Side-chain swaps in a minibinder against ribosomal protein L7ae

The target is 50S ribosomal protein L7ae from Eubacteriales.

Target sequence: MKVKLINDKFLSLLGLCQKAGKMISGSMQCESAVRSGKVHLLIISEEASEATIDEFTHLCTNRNIPLIITGDKDELGSAIGKHSRTLLAVSDPVFKKLLLKKYQEIQHGGDR

Starting binder: SKEAFRRAFEHFKDIALDIREVAAGDGDAELGRRILRALKDDFDRVIEENGLEPDEGELAEFERLV

Here is the predicted structure of the unmutated complex.
């Protein structure tokens, strides 16, 4: 009900991604997935530590994986029906494109 | 209320249109169909859980999208 309008569609897509079996979560699982080439998009919570953000930014840049920083940990966890999550890795190119499109609307639309 | 239904409809319609566009572009019709079915289930759940008052025309429009 009081979910931010900018993030509502993005969060809905996260839920769909999880239902489709295309979401990886957990720090060790995400790192392993990035290193093994399974990840198409990495999402990091705004609440993540600087060390975590730096680590995954480095990993993703070296592998040309898009990375976005958005949402708080509880918001990301709830979107996939779980407890708080710092990292979400998207393992599918269709969901990568859908999520990036909605993220860009947040960045360009200014509250849409 | 009808206003709340319309907001939910616009939300799910926007997502449905994006799924159709992106899945068609990637040539992954089966995944696109699965995602659209899951989206319809989510829309139905939102209607039921929030006691929304559906507009028949907009429901029919959404069903044609998915």
């Amino acid at each position: 009900m009081k979910v931010k309008l900018i993030n509502d569609k993005f969060l809905s897509l996260l839920g769909l991604c999880q239902k489709a079996g295309k979401m990886i979560s957990g720090s060790m699982q995400c790192e392993s997935a990035v290193r093994s080439g399974k990840v198409h998009l990495l999402i990091i919570s705004e609440e993540a530590s600087e060390a975590t953000i730096d680590e995954f930014t480095h990993l993703c840049t070296n592998r040309n994986i898009p990375l976005i920083i958005t949402g708080d940990k509880d918001e990301l966890g709830s979107a996939i029906g779980k407890h708080s999550r710092t990292l979400l890795a998207v393992s599918d190119p269709v969901f990568k494109k859908l999520l990036l499109k909605k993220y860009q609307e947040i960045q360009h639309g200014g509250d849409r | 209320s009808k206003e709340a239904f319309r907001r939910a409809f616009e939300h799910f319609k926007d997502i449905a249109l994006d799924i159709r566009e992106v899945a068609a572009g990637d040539g992954d019709a089966e995944l696109g169909r699965r995602i659209l079915r899951a989206l319809k289930d989510d829309f139905d759940r939102v209607i039921e859980e929030n006691g929304l008052e559906p507009d028949e025309g907009e429901l029919a429009e959404f069903e044609r999208l998915v």

Every structure and binding outcome here is a computed prediction, and none has been measured in an experiment.

Q: The binder's Asp14, in helix 1, forms salt bridges with target Lys9 and Lys102 and lies near target Glu105. Its Leu39, in helix 2, rests against target Leu16. Can p.Asp14Tyr with p.Leu39Tyr be regarded as beneficial for engaging the target?

A: No, the pair is predicted to be highly detrimental. Tyr39 still meets Leu16, but Tyr14 makes no lasting contact. Losing the acid between the lysines is a likely cause, though the bulkier ring at 39 may share the blame.

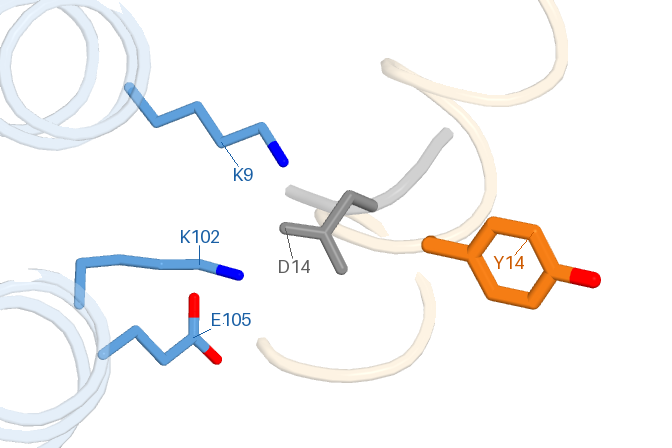
Close-up of p.Asp14Tyr with target Lys9, Lys102 and Glu105, showing the old side chain in gray, the new one in orange and the target's residues in blue. Here and below, any dashes link polar atoms that lie close in one sampled model; the text follows the consensus of the predictions, so the two can differ.

Q: Binder Asp42, in helix 2, forms a salt bridge with target Lys19. What does p.Asp42Arg do to affinity?

A: It reduces predicted affinity. Arg42 only grazes target Ser12 and Gly15. The reversal removes the bridge and puts a positive charge near a lysine, which probably explains the loss.

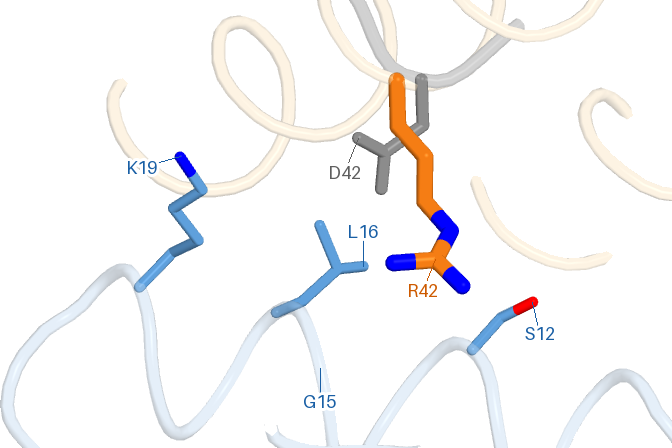
Close-up of p.Asp42Arg with target Ser12, Gly15, Leu16 and Lys19.

Q: Binder Asp18, in helix 1, pairs with target Lys101 and Lys102, with target Glu105 nearby. Is p.Asp18Lys expected to enhance or reduce affinity?

A: It is expected to reduce it sharply. The mutant has no reliably placed complex, so its contacts cannot be read. Repulsion from the target's lysines plausibly outweighs any attraction to Glu105.

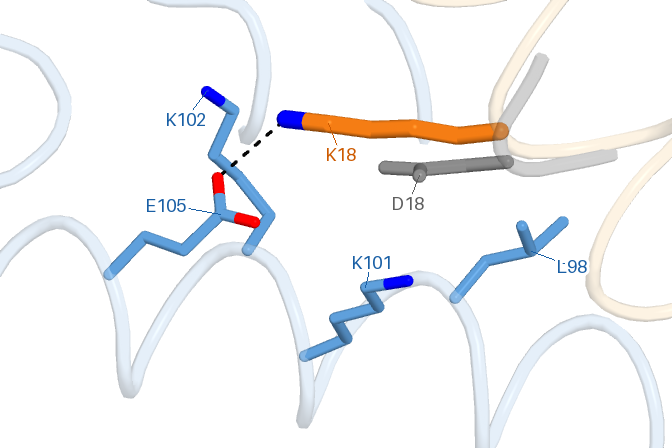
Close-up of p.Asp18Lys with target Leu98, Lys101, Lys102 and Glu105.

Q: Binder Asn50, in helix 2, has no stable contact with the target. Is p.Asn50Glu bad news for binding?

A: No, the prediction is neutral news. Glu50 also stays clear of the target, so the added charge apparently finds no partner. The starting design remains the running best.

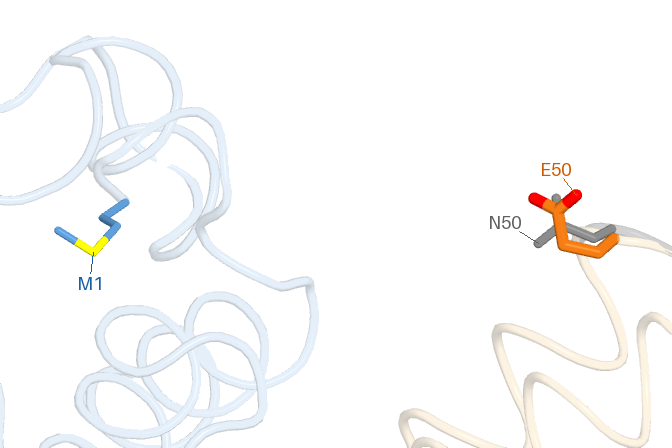
Close-up of p.Asn50Glu with target Met1.

Q: Binder Val22, in helix 1, nestles against target Val94, Lys97 and Leu98. Does p.Val22Ile undermine what the running best already does well?

A: No, it builds on it, improving predicted binding. Ile22 keeps the same partners, and its extra carbon probably fills this largely nonpolar patch more snugly. The gain comes despite binder Arg34 now lying near the like-charged target Lys22. This mutant becomes the running best.

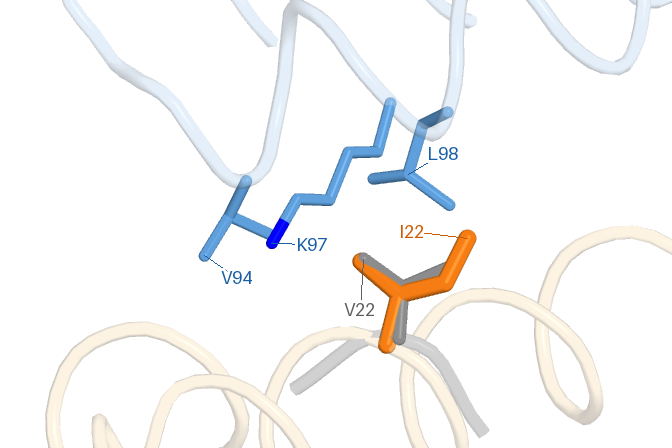
Close-up of p.Val22Ile with target Val94, Lys97 and Leu98.

Q: Binder Leu39 leans on target Leu16, while binder Leu52 sits in a loop, off the interface. Can p.Leu39Phe with p.Leu52Glu be regarded as beneficial?

A: No, the modelled effect is severely detrimental. Phe39 still touches Leu16, and Glu52 finds no partner. Binder Asp42 settles against target Lys19, but binder Asp26 leaves target Val94 and binder Arg34 loses its hydrogen bond to the backbone of target Ala20. Both mutants with a ring at 39 fare badly, hinting at crowding, but neither isolates it. A charge at 52 could also disturb the binder's fold.

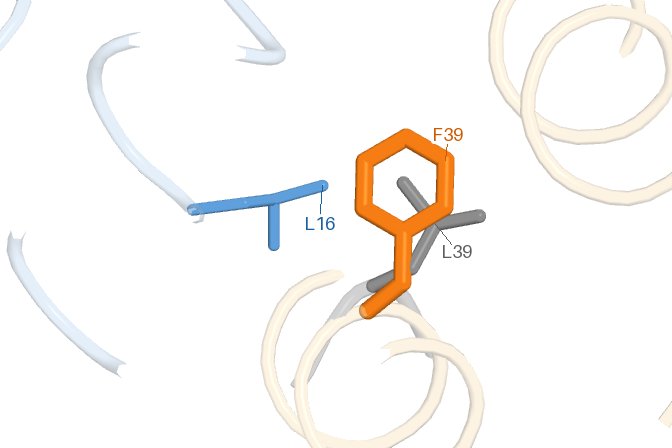
Close-up of p.Leu39Phe with target Leu16.

Q: The binder's loop residue Asp28 lies near the like-charged target Asp92, and its Ala38, in helix 2, just brushes target Leu16. What do p.Asp28Glu and p.Ala38Asp together do to affinity?

A: They raise predicted affinity. Glu28 lies against target Val94, and Asp38 against target Lys19. The longer side chain at 28 may carry its charge away from Asp92, while an acid at 38 should suit the lysine, although no salt bridge appears. The credit cannot be divided, and both swaps join Ile22 in the running best.

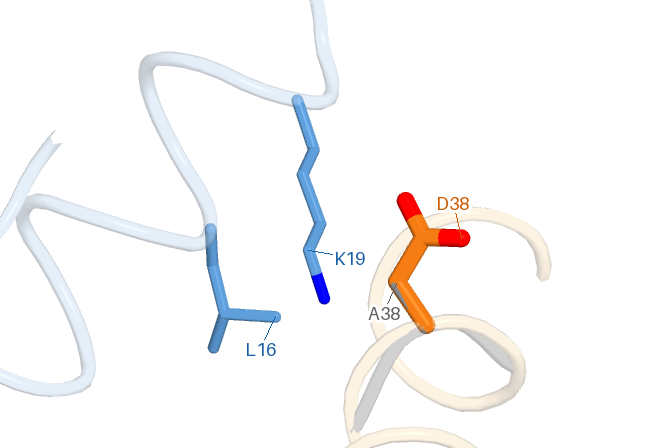
Close-up of p.Ala38Asp with target Leu16 and Lys19.

Q: Binder Asp44, in helix 2, and Glu63, in helix 3, both stay off the target. Is p.Asp44Leu with p.Glu63Leu expected to enhance or reduce affinity?

A: It is expected to do neither. The leucines make no lasting target contact, so their nonpolar surface presumably has nothing there to bury itself against. The running best is unchanged.

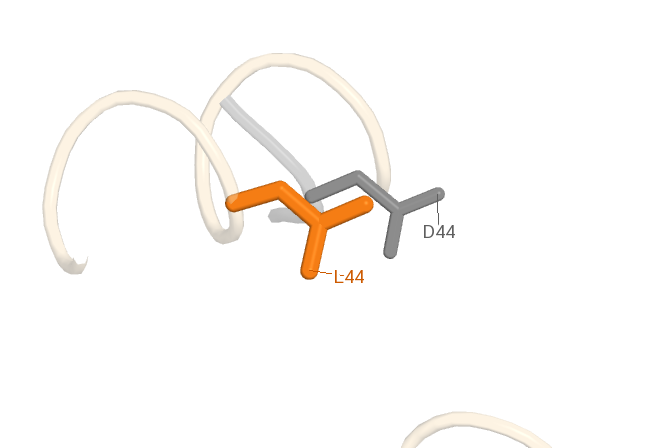
Close-up of p.Asp44Leu, with no target residue near enough to draw.

Q: The binder's loop residue Gly27 makes no regular contact, and its Leu31, in helix 2, rests on target Val94. Is p.Gly27Ala with p.Leu31Met bad news for binding?

A: No, predicted binding is about the same, and neither swap is kept. Met31 takes over the Val94 contact, while Ala27 makes none. Binder Glu21 gains a salt bridge to target Lys101, but binder Ile22 and Asp26 slip off Val94, and Asp26 packs less closely with target Lys97. These shifts may cancel.

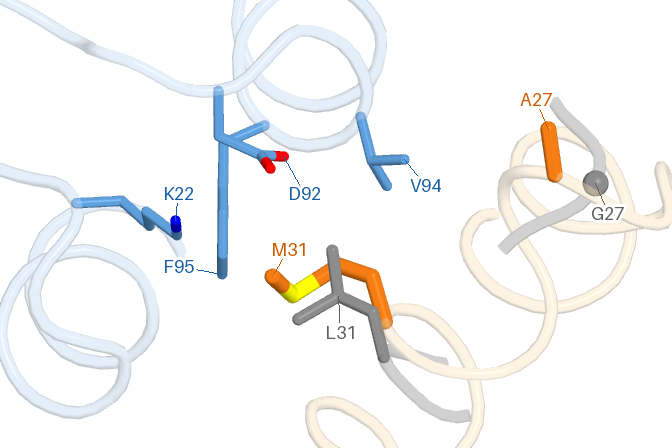
Close-up of p.Leu31Met and p.Gly27Ala with target Lys22, Asp92, Val94 and Phe95.

Q: Binder Asp26, at the end of helix 1, touches target Val94 and forms a salt bridge with target Lys97. Binder Glu58, in helix 3, has no target partner. Does p.Asp26Pro with p.Glu58Leu undermine the running best?

A: No, it keeps pace in the prediction, though it is not adopted. Neither new residue holds a target contact, and binder Ile22 leaves Val94. In possible compensation, binder Glu21 bridges to target Lys101 and binder Arg34 hydrogen-bonds to the backbone of target Lys19.

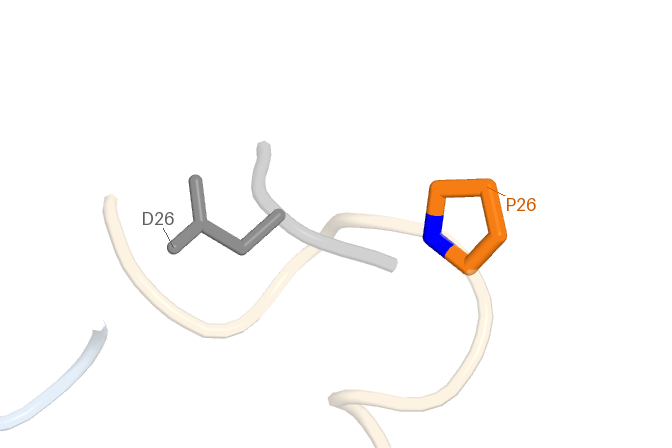
Close-up of p.Asp26Pro, with the old binder laid onto the new pose and no target residue near enough to draw.

Q: Binder Asp18 pairs with target Lys101 and Lys102, and binder Ile35, in helix 2, fits against target Leu16 and Phe95. Can p.Asp18Gln with p.Ile35Trp be regarded as beneficial?

A: No, it is predicted to be very detrimental, and no dependable binding pose emerges. Glutamine, like the earlier lysine, lacks the negative charge that position 18 seems to need. Tryptophan may also be too large at 35, but the effects cannot be separated.

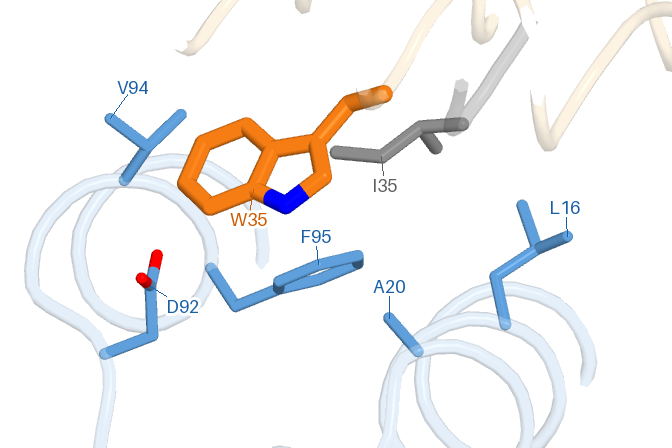
Close-up of p.Ile35Trp with target Leu16, Ala20, Asp92, Val94 and Phe95.

Q: The binder's loop residue Glu28 lies against target Val94. What does p.Glu28Ile do to affinity?

A: It lowers computed affinity. Ile28 still reaches Val94, but binder Ile22 loses that contact and binder Asp26 no longer packs against target Lys97. A branched side chain may sit less easily in this loop than flexible glutamate, displacing its neighbors.

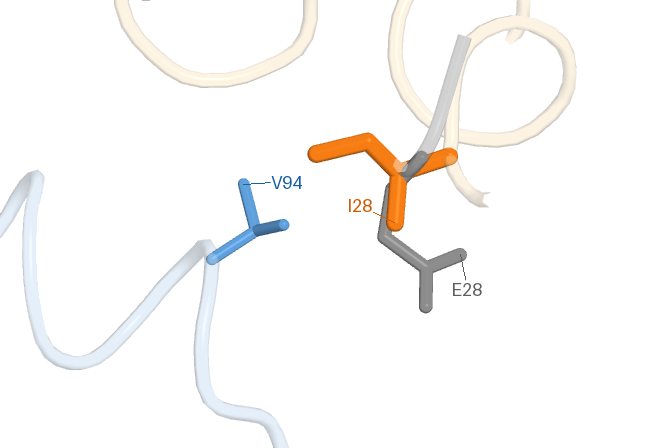
Close-up of p.Glu28Ile with target Val94.

Q: Binder Glu58, in helix 3, lies away from the interface. Is p.Glu58Leu alone expected to enhance or reduce affinity?

A: Neither is expected. Leu58 also has no target partner, which probably explains the indifference, and the running best stands.

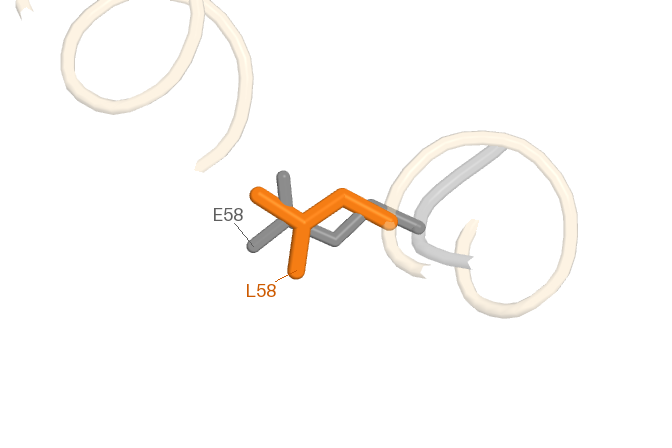
Close-up of p.Glu58Leu, with no target residue near enough to draw.

Q: Binder Ala23, in helix 1, only skims target Val94. Is p.Ala23Ile bad news for binding?

A: Yes, predicted binding suffers. Ile23 does press on Val94, and the links from binder Glu21 to target Lys101 and from binder Arg34 to the target's Lys19 backbone appear. However, binder Ile35 loses target Leu16. The added bulk may tilt the binder, trading a central nonpolar contact for peripheral ones.

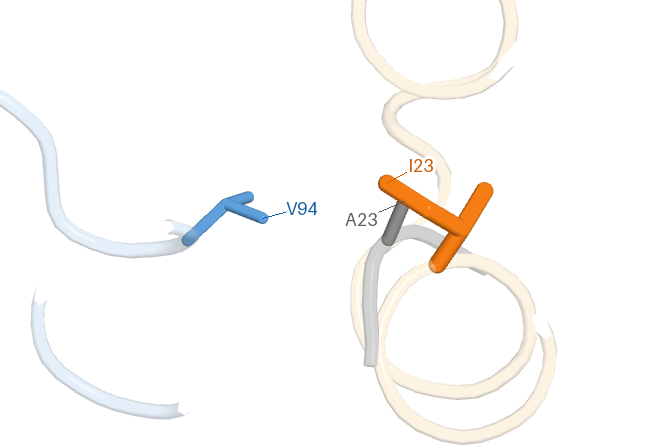
Close-up of p.Ala23Ile with target Val94.

Q: Binder Ile19, in helix 1, sits against target Leu98. Does p.Ile19Gly undermine what the running best does well?

A: Yes, modelled binding falls steeply. Gly19 makes no lasting contact. Among other shifts, binder Asp18 meets Leu98 and binder Leu31 meets target Phe95, while binder Ile22 leaves target Lys97 and binder Asp26 leaves target Val94. Glycine probably both opens a cavity and loosens the helix.

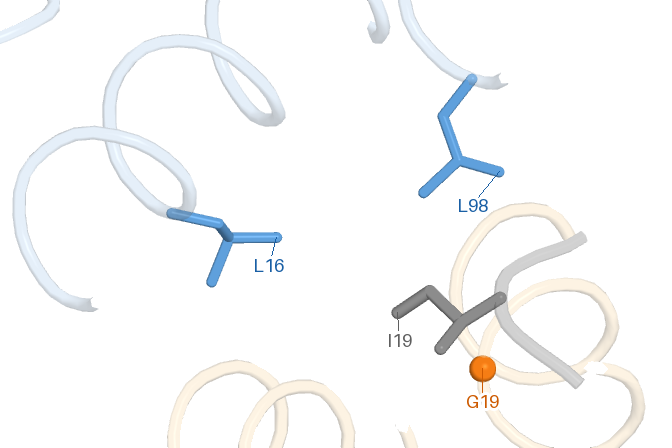
Close-up of p.Ile19Gly with target Leu16 and Leu98.

Q: In the running best, binder Arg34, in helix 2, makes only a glancing contact with target Ala20. Can p.Arg34Ile be regarded as beneficial?

A: No, it is predicted to be inconsequential and is not kept. Ile34 holds no target contact. The arginine's backbone hydrogen bonds come and go between mutants, which suggests they contribute little.

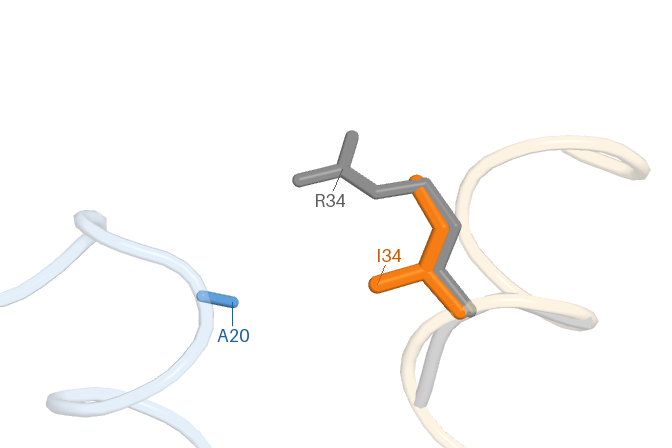
Close-up of p.Arg34Ile with target Ala20.

Q: Binder Asp26 touches target Val94 and pairs with target Lys97. What does p.Asp26Pro alone do to affinity?

A: It leaves predicted affinity about where it is. Pro26 gives up those contacts, while binder Glu21 again bridges to target Lys101 and binder Arg34 bonds to the backbone of target Lys19. The Lys97 bridge therefore seems replaceable. The running best stays as it is.

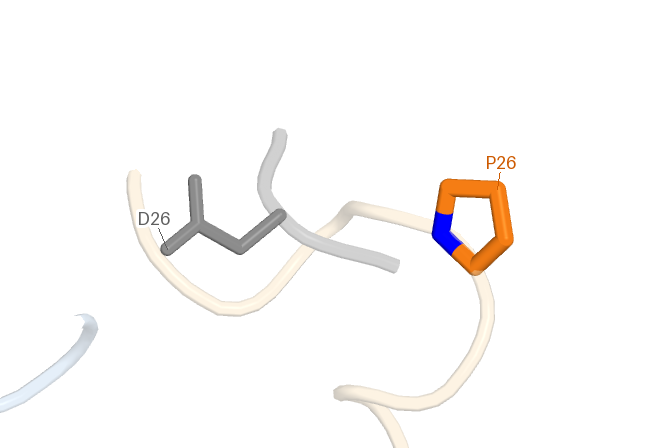
Close-up of p.Asp26Pro alone, with the old binder laid onto the new pose and no target residue near enough to draw.

The best design overall carries p.Val22Ile, p.Asp28Glu and p.Ala38Asp. It is predicted to bind better than the start, with a confidently modelled interface.

Final binder: SKEAFRRAFEHFKDIALDIREIAAGDGEAELGRRILRDLKDDFDRVIEENGLEPDEGELAEFERLV

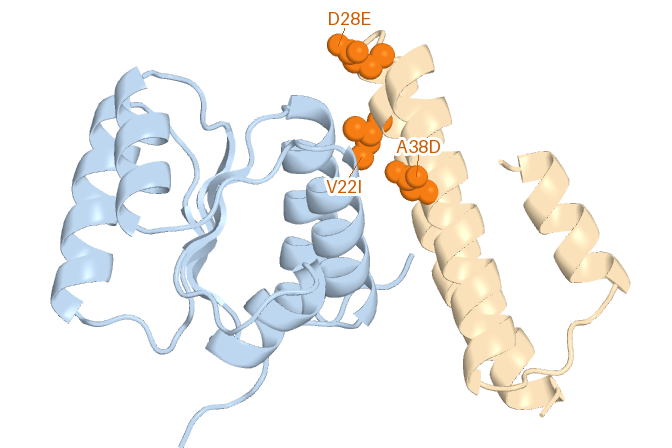
The whole final complex, with the target in pale blue, the binder in pale orange and the side chains that differ from the start as orange spheres.

The predictions favor a binder that covers the target's nonpolar Leu16, Val94, Phe95 and Leu98 with medium-sized aliphatic side chains: binder Ile19, Ile22, Leu31, Ile35 and Leu39. They also favor acids facing the surrounding lysines, with binder Asp14 at target Lys9 and Lys102, Asp18 at Lys101 and Lys102, and Asp42 at Lys19. Binder Glu28 and Asp38 help as a pair. Binder His11 and Ile15 also lie against target Lys9, and His11 hydrogen-bonds to target Ser12, though neither position is varied.

The predictions disfavor positive charge at binder positions 18 and 42, glycine at 19, and isoleucine at 23 or 28. Aromatic rings at 14, 35 and 39 are suspect, although each appears only alongside another swap. The changes tried at 26, 27, 31 and 34, and at the noncontacting positions 44, 50, 58 and 63, offer no predicted gain.